The site on this target, a nucleotidyltransferase family protein from Hallerella, posed a problem of mixed chemistry. Leucine, methionine and isoleucine side chains lay among lysines, arginine and acidic residues, across helix, strand and loop. A binder had to cover the nonpolar surface while accommodating the charges around it.

Target sequence: MTAKMQITPTALGISEKSMAILLQILNAQPHICYAKIFGSREKGNYKEGSDIDLCLFVDNEFPIKNKLHMMRAFEESSLPYKVDLLIFSELQNENLKEHIELVGKTIYERAN

Starting binder, a 75-residue minibinder: QPPLSEARGNMAQLIGSGQLEQLYEAAAEEILEEDRAEVRRALERAKREGTREAARRLQREIFRLIERAERRRAQ

This is the structural model for those sequences.
Amino acid sequence: MTAKMQITPTALGISEKSMAILLQILNAQPHICYAKIFGSREKGNYKEGSDIDLCLFVDNEFPIKNKLHMMRAFEESSLPYKVDLLIFSELQNENLKEHIELVGKTIYERAN
Amino acid sequence: QPPLSEARGNMAQLIGSGQLEQLYEAAAEEILEEDRAEVRRALERAKREGTREAARRLQREIFRLIERAERRRAQ
């Protein structure tokens, strides 16, 4: 496993404070292997208030209720963005899955 | 490159994949019994609309009802 990839928050239009909040919430969940941002922020065509499209790559022990709790944690946080949370293994649209794998920007990777 | 409509429609595809149903089942264990019927109706409305906005309305309703149940238990 490689070290976590670092993409600057500025490249995604996300402040360093907001990125820290995202990473804190992600790191609180032990079954997330890595997470990618896709959509307008990945493409660079976002607007100031654009949603964050976030896809989690989880191991096979990730409880579905943890998704619910993470969605709630994002909603209750001080983030100025709405976070659309997807779990990769739950997606059924193959074009979307291929898109995320090919162009998604990794912002978090679990330490060993 | 995948079409933009598919990227923007990811919540609609999740609704069609049964993702909202699974989320409801997880939430139902955490909300008050008396609130389950209302959330079930909201789930069915969200599935019929099939939009990102409809899914978000359902999510916010679920979060508020979980919070309500937690407050009840904290008393």
């Amino acid at each position: 496993m490689t070290a976590k990839m670092q993409i600057t928050p500025t490249a995604l239009g996300i402040s360093e404070k907001s990125m820290a909040i995202l990473l804190q919430i992600l790191n609180a969940q032990p079954h997330i292997c890595y997470a990618k941002i896709f959509g307008s922020r990945e493409k660079g065509n976002y607007k100031e208030g654009s949603d964050i499209d976030l896809c989690l790559f989880v191991d096979n022990e990730f409880p579905i209720k943890n998704k619910l709790h993470m969605m709630r944690a994002f909603e209750e946080s001080s983030l100025p963005y709405k976070v659309d949370l997807l779990i990769f293994s739950e997606l059924q649209n193959e074009n979307l899955k291929e898109h995320i794998e090919l162009v998604g920007k990794t912002i978090y990777e679990r330490a060993n | 490159q995948p079409p933009l409509s598919e990227a923007r429609g990811n919540m609609a595809q999740l609704i069609g994949s049964g993702q909202l149903e699974q989320l409801y089942e997880a939430a139902a264990e955490e909300i008050l019994e008396e609130d389950r019927a209302e959330v079930r109706r909201a789930l069915e409305r969200a599935k019929r609309e099939g939009t990102r906005e409809a899914a978000r309305r359902l999510q916010r309703e679920i979060f508020r009802l979980i919070e309500r149940a937690e407050r009840r238990r904290a008393q």

All structures and effects on binding here were computed predictions, plausible guesses rather than measurements. Each trial made substitutions in the parent, the best binder up to that point, and was compared with it.

Trial 1 combined S17L in helix 2 with E70Q in helix 4. Binder Ser17 had no steady contact, while Glu70 formed a salt bridge with target Arg72. The predicted effect on binding was a probable impairment. The variant could not be placed reliably, and the starting design remained the parent. Glutamine keeps glutamate's shape without its charge, so the lost ion pair was a plausible cause, though Leu17 could have contributed.

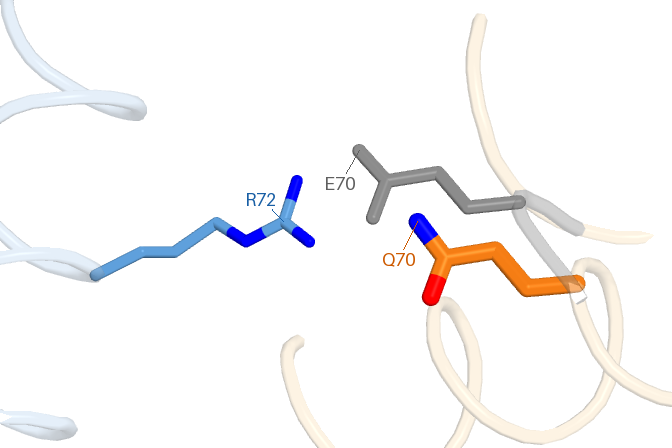
E70Q near target Arg72, with the old side chain gray, the new one orange and target residues blue. Throughout, dashed lines are the polar contacts of just the one model drawn; only those that persist from model to model count as bonds in the text.

Trial 2 made Q19H, Q59F and F63Q. Binder Gln19, in helix 2, hydrogen-bonded to target Lys67 and Glu90. In helix 4, Gln59 touched target Met71, and Phe63 lay across target Leu68, Met71, Arg72 and Glu75. Taken as a whole, the variant was predicted to bind less tightly than the parent. Its position was uncertain, and it was dropped. Replacing a broad aromatic ring with an amide may have uncovered nonpolar surface that Phe59 could not make up for.

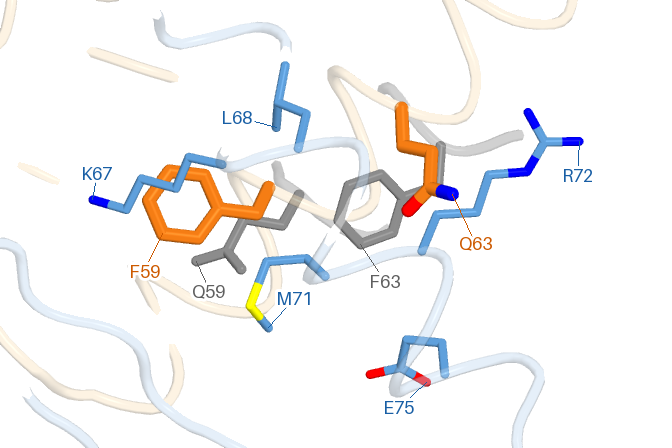
F63Q and Q59F with target Lys67, Leu68, Met71, Arg72 and Glu75.

Trial 3 paired L4F with E30W. Binder Leu4, in helix 1, grazed target Lys43, and Glu30, in helix 2, hydrogen-bonded to target His69. Predicted affinity decreased relative to the parent, which was retained. No dependable binding mode emerged. Tryptophan cannot accept a hydrogen bond as a carboxylate does, which may have mattered more than the change at the marginal position 4.

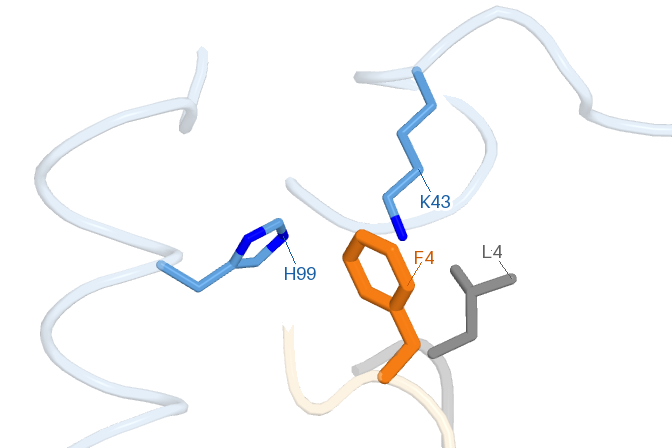
L4F near target Lys43 and His99, with the variant laid onto the parent's pose.

Trial 4 introduced S5D in helix 1 and I66M in helix 4. Binder Ser5 had no lasting contact, and Ile66 rested against target Leu68. With both in place, the binder was predicted to hold the target more tightly, and it became the parent. Met66 kept the Leu68 contact and also reached target Arg72, while Asp5 brushed target Lys43. The longer, unbranched methionine may have fitted along the arginine's hydrocarbon stem, but the two effects were not separated.

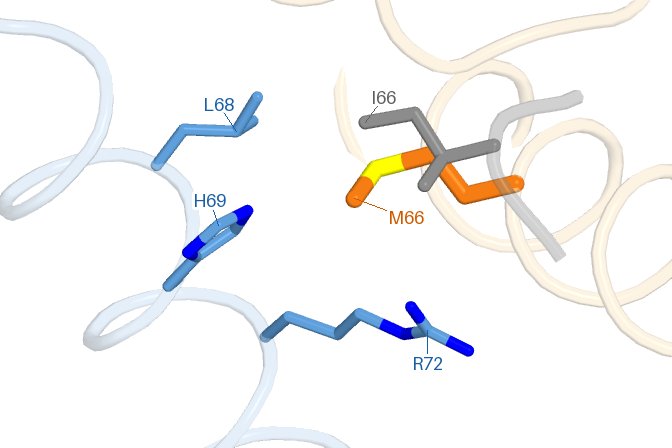
I66M with target Leu68, His69 and Arg72.

Trial 5 made N10H in the loop after helix 1 and L58F in helix 4. Binder Asn10 lightly touched target Leu86, and Leu58 had no steady partner. The pair was predicted to be binding-neutral and was not kept. His10 sat more fully against Leu86, binder Leu23 gained contact with target Ile64, and Phe58 found no partner. The added contact was apparently too little to matter.

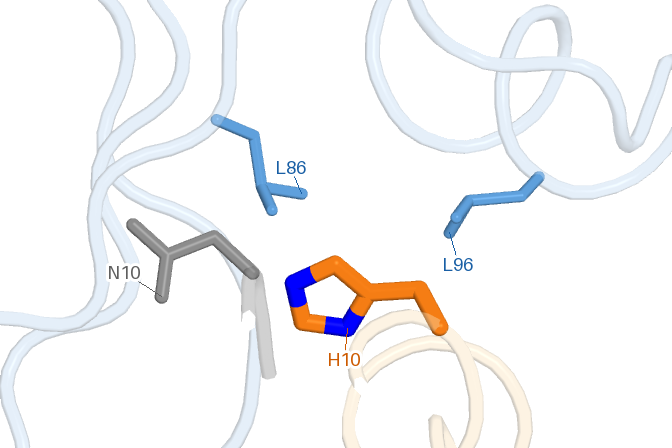
N10H near target Leu86 and Leu96, with the parent laid onto the new pose.

Trial 6 combined E30Y with M66I. Binder Glu30 lay against target His69 and hydrogen-bonded to it, and Met66 touched target Leu68 and Arg72. The predicted effect was a large impairment. The variant had no reliable placement and was discarded. Isoleucine at 66 had been compatible with a defined complex in the starting design, so undoing I66M seemed an incomplete explanation. An aromatic ring probably made a poor replacement for Glu30.

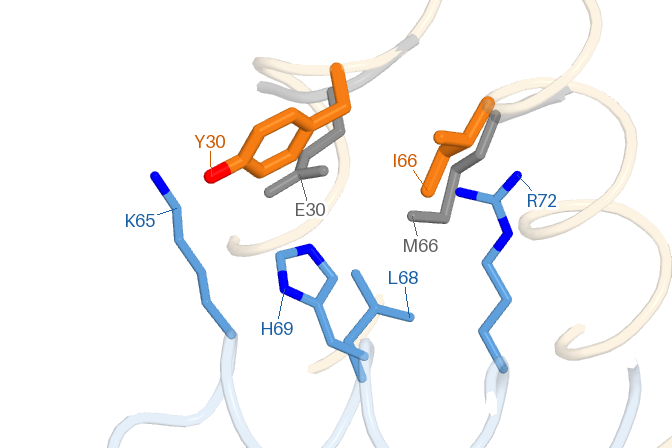
M66I and E30Y with target Lys65, Leu68, His69 and Arg72, the variant laid onto the parent's pose.

Trial 7 paired S17P with L58F. In this parent, binder Ser17 touched target Gln92, while Leu58 still had no steady contact. The variant was expected to bind about as tightly as the parent, which stayed. Neither new residue engaged the target, although binder Arg60 gained contact with target Glu75. The contact with Gln92 appeared dispensable, and proline was tolerated at this early position in helix 2.

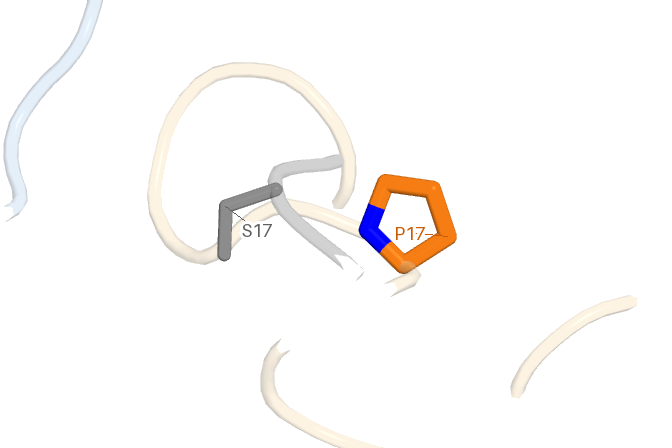
S17P, with the parent laid onto the new pose and no target residue close enough to draw.

Trial 8 made E6H, N10H and Q19F. Binder Glu6, in helix 1, formed a salt bridge with target Lys43, and Asn10 grazed target Leu86. Gln19 hydrogen-bonded to target Lys67 and to Glu90, including its backbone. Predicted affinity fell below the parent's, and the set was dropped. His6 had no steady contact, His10 met Leu86, and Phe19 settled against target Ile64, Lys67 and Met71. Since N10H had been tolerated in trial 5, the lost salt bridge or hydrogen bonds seemed the likelier cost.

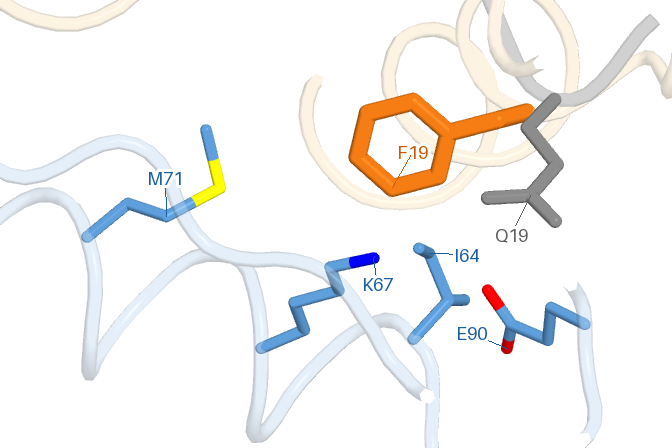
Q19F with target Ile64, Lys67, Met71 and Glu90.

Trial 9 brought together L23I, A26S and E70M. In helix 2, binder Leu23 touched target Leu68 and Met71, and Ala26 touched target Ile64. Glu70 paired with target Arg72. Once these were substituted, the binder was predicted to bind far more loosely. Its placement was unresolved, and the parent stood. Branching near the backbone at 23, a hydroxyl beside Ile64 and the missing charge at 70 were all possible causes.

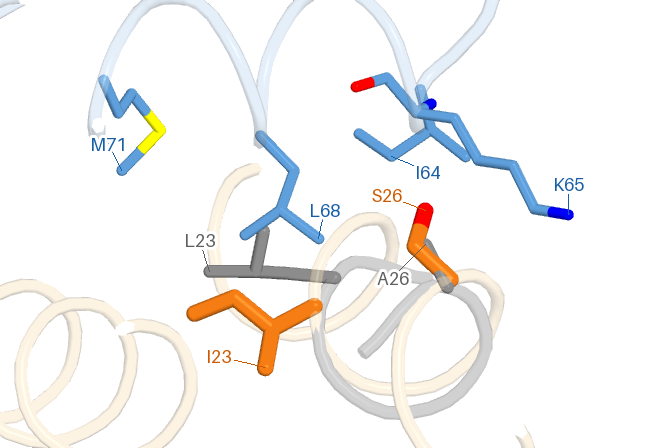
A26S and L23I with target Ile64, Lys65, Leu68 and Met71, the variant laid onto the parent's pose.

Trial 10 changed three consecutive residues of helix 2 with S17P, G18E and Q19F. Binder Ser17 touched target Gln92, Gly18 had no steady contact, and Gln19 held its hydrogen bonds to target Lys67 and Glu90. Together they were a large predicted gain for binding, and the variant became the parent.

Phe19 lay against target Ile64, Lys67 and Met71, while Pro17 and Glu18 made no steady contacts. The binder shifted on the target. Its Gln13 gained a backbone hydrogen bond to target Lys67 and a hydrogen bond to the backbone of target Ile87. Its Leu14 reached target Asp84, and its Arg52 lost a salt bridge with target Asp53. The ring may have covered nonpolar surface while Pro17 and Glu18 reshaped the start of the helix and seated the preceding loop. S17P and Q19F had each appeared before without a gain, so no single substitution could be credited.

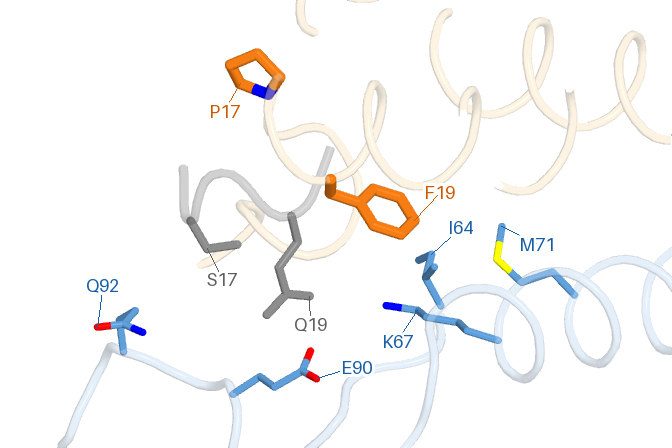
Q19F and S17P with target Ile64, Lys67, Met71, Glu90 and Gln92.

Trial 11 made P2A, A7K and N10I. Binder Pro2 and Ala7, near the amino terminus, had no steady contacts, and Asn10 now touched target Asn93. The predicted effect was a probable wash, and the parent was unchanged. Ala2 and Lys7 made no lasting contact either. Ile10 met target Phe38, Leu86 and Leu96, and binder Glu6 also reached Leu96. The contacts did not explain why this added nonpolar packing brought no benefit.

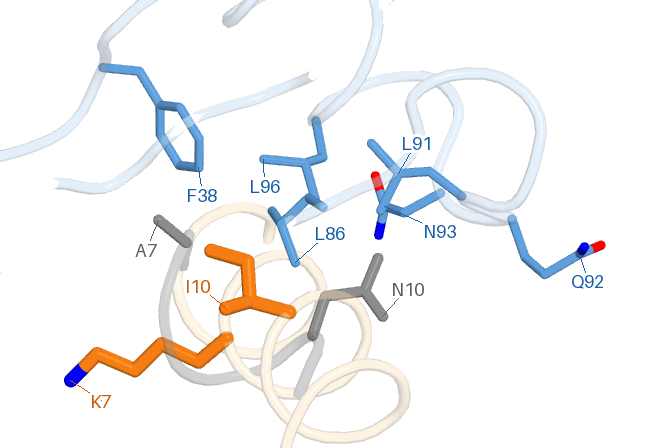
N10I and A7K with target Phe38, Leu86, Leu91, Gln92, Asn93 and Leu96.

Trial 12 paired L4M with E70Y. Binder Leu4 had no steady contact, and Glu70 kept its salt bridge with target Arg72. The variant was expected to bind much less tightly than the parent. It could not be positioned with confidence and was set aside. Because L4M was a mild change at a position without a partner, the loss of the carboxylate facing Arg72 was the stronger suspect.

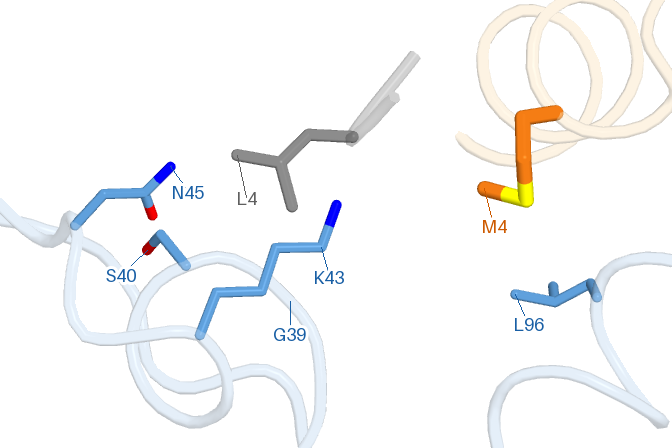
L4M near target Gly39, Ser40, Lys43, Asn45 and Leu96, with the variant laid onto the parent's pose.

Trial 13 combined L14D with F19Q. Binder Leu14, in the loop, rested on target Asp84 and Leu86, and Phe19 covered target Ile64, Lys67 and Met71. Predicted affinity dropped sharply, and the parent was kept. The binder shifted, with Asp14 hydrogen-bonding to target Asn93 and touching Leu96, and Gln19 touching target Glu90. Binder Arg52 regained target Asp53, but Gln13 lost its hold on target Lys67, Leu86 and Ile87. One or both hydrophobic residues probably held the loop in place, and an aspartate at 14 may also have been repelled by Asp84.

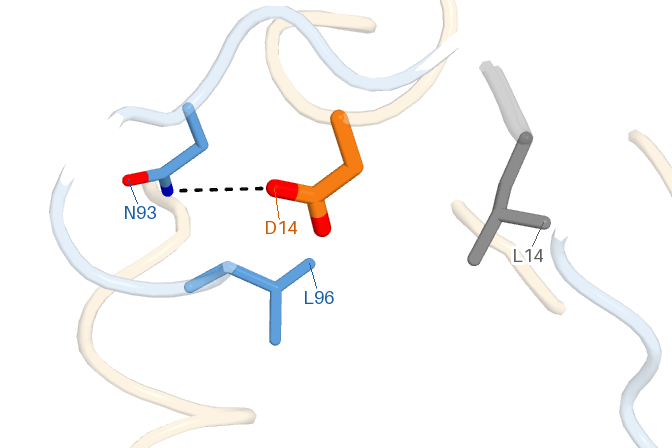
L14D near target Asn93 and Leu96, with the parent laid onto the new pose.

Trial 14 made Q13R, L23G and R52L. Binder Gln13 hydrogen-bonded to target Lys67 and Ile87 and touched Leu86 and Glu90. Leu23 lay against target Leu68 and Met71, and Arg52, in helix 4, paired with target Asp84. With the three installed, the binder was predicted to bind much more loosely. No trustworthy complex emerged, and the variant was dropped. Altered loop bonding, lost nonpolar packing and a missing ion pair could each have contributed.

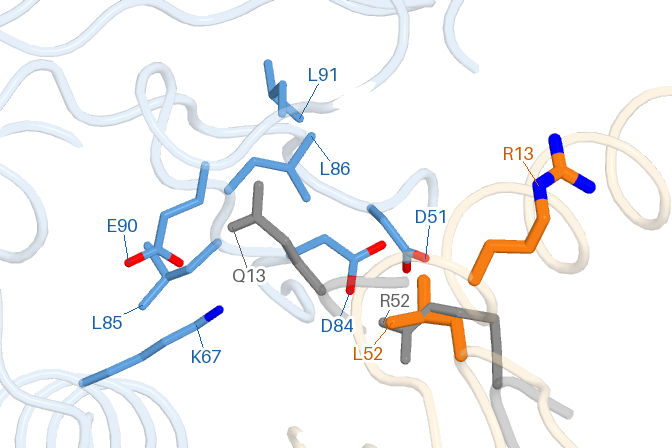
Q13R and R52L with target Asp51, Lys67, Asp84, Leu85, Leu86, Glu90 and Leu91, the variant laid onto the parent's pose.

Trial 15 introduced A27W, F63R and E70Q. Binder Ala27, in helix 2, skimmed target Leu68. Phe63 spanned target Leu68, Met71, Arg72 and Glu75, and Glu70 paired with Arg72. The set was a large predicted loss for binding and was not kept. Its binding mode was undefined. Adding a positive charge near Arg72 while removing its acidic partner was probably unfavorable, and tryptophan may have crowded Leu68.

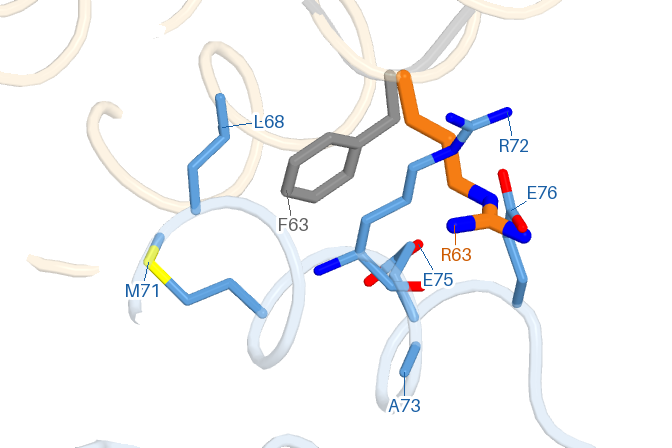
F63R with target Leu68, Met71, Arg72, Ala73, Glu75 and Glu76, the variant laid onto the parent's pose.

Trial 16 made N10S, R56Q and I62E. Binder Asn10 touched target Asn93. In helix 4, Arg56 formed salt bridges with target Asp51 and Asp84 and lay against Lys82, while Ile62 grazed target Leu68. The predicted effect was a severe impairment. The variant found no dependable position, and the parent remained. Position 10 had tolerated other residues, so the likelier causes were the lost charge facing the aspartates and the new carboxylate near Leu68.

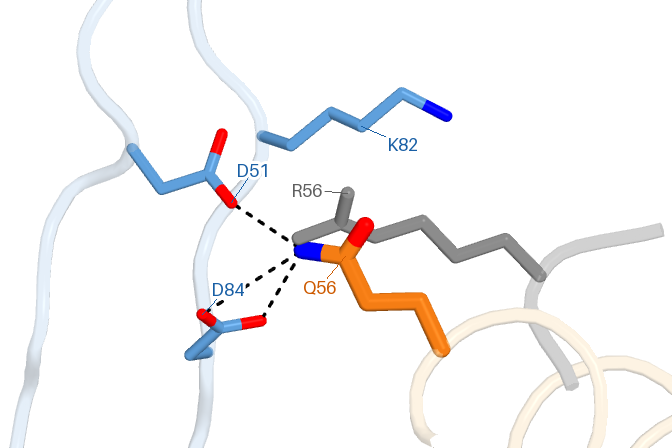
R56Q with target Asp51, Lys82 and Asp84.

Trial 17 combined L4F, Q13A and E70L. Binder Leu4 had no steady partner, Gln13 linked the loop to target Lys67, Leu86, Ile87 and Glu90, and Glu70 paired with target Arg72. The variant was expected to bind far less tightly than the parent. It was not placed reliably and was discarded. Alanine offers no side-chain hydrogen bond and leucine no charge, so two polar anchors were probably lost together.

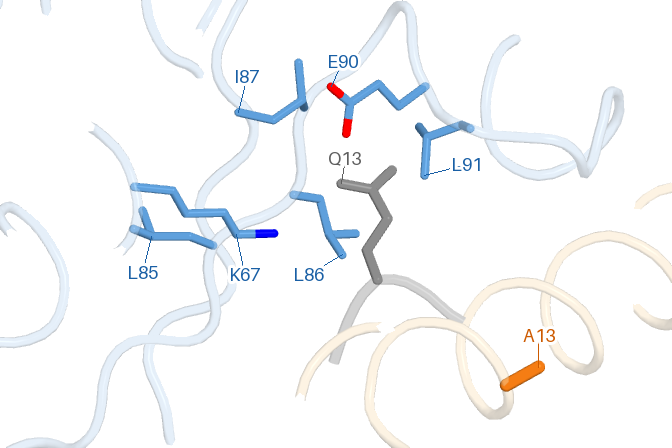
Q13A with target Lys67, Leu85, Leu86, Ile87, Glu90 and Leu91, the variant laid onto the parent's pose.

Trial 18 paired E30Q with R52Q. Binder Glu30 touched and hydrogen-bonded to target His69, and Arg52 formed a salt bridge with target Asp84. Predicted affinity decreased steeply, and the parent was retained. The variant's position was again uncertain. Glutamine can still hydrogen-bond, which suggested that charge itself mattered at one or both positions.

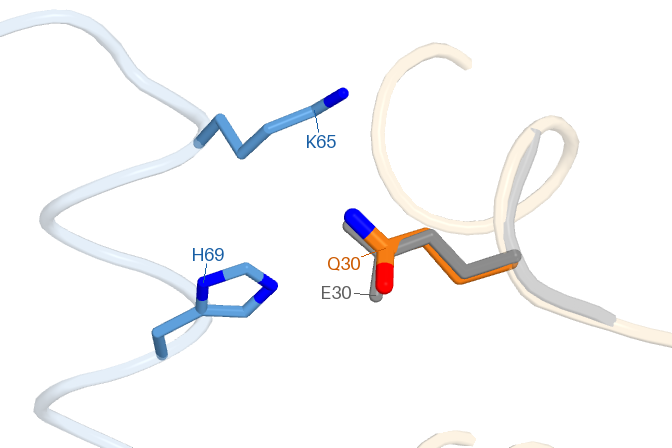
E30Q near target Lys65 and His69, with the variant laid onto the parent's pose.

The best design overall came from trial 10 and carried S5D, I66M, S17P, G18E and Q19F. It had a confidently modelled interface and was predicted to bind far better than the starting design.

Final binder: QPPLDEARGNMAQLIGPEFLEQLYEAAAEEILEEDRAEVRRALERAKREGTREAARRLQREIFRLMERAERRRAQ

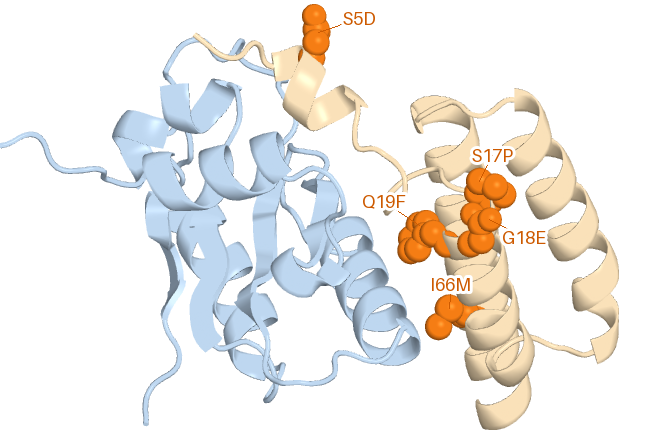
The whole final complex, with the target pale blue, the binder pale orange and side chains that differ from the start as orange spheres.

The predictions favored a nonpolar cover over target Ile64, Leu68 and Met71, supplied by binder Phe19, Leu23, Ala26, Phe63 and Met66. Phe19 was favored in the company of Pro17 and Glu18. In the adjoining loop, the best design used binder Gln13 to hydrogen-bond to the backbone of target Ile87 and a hydrophobic Leu14 to rest on target Leu86.

Around this center, the predictions favored complementary polar groups: binder Arg52 and Arg56 facing target Asp84, with Arg56 also reaching Asp51, Glu70 facing target Arg72, and Glu30 facing target His69. Every variant that replaced one of these four fared worse, although none changed it alone. Binder positions 2, 7, 10 and 58 accepted changes without predicted benefit. The changes to avoid, on these predictions, were neutralizing those four charges, shrinking the central hydrophobic residues or making them polar, and replacing Gln13 or Leu14 in the loop.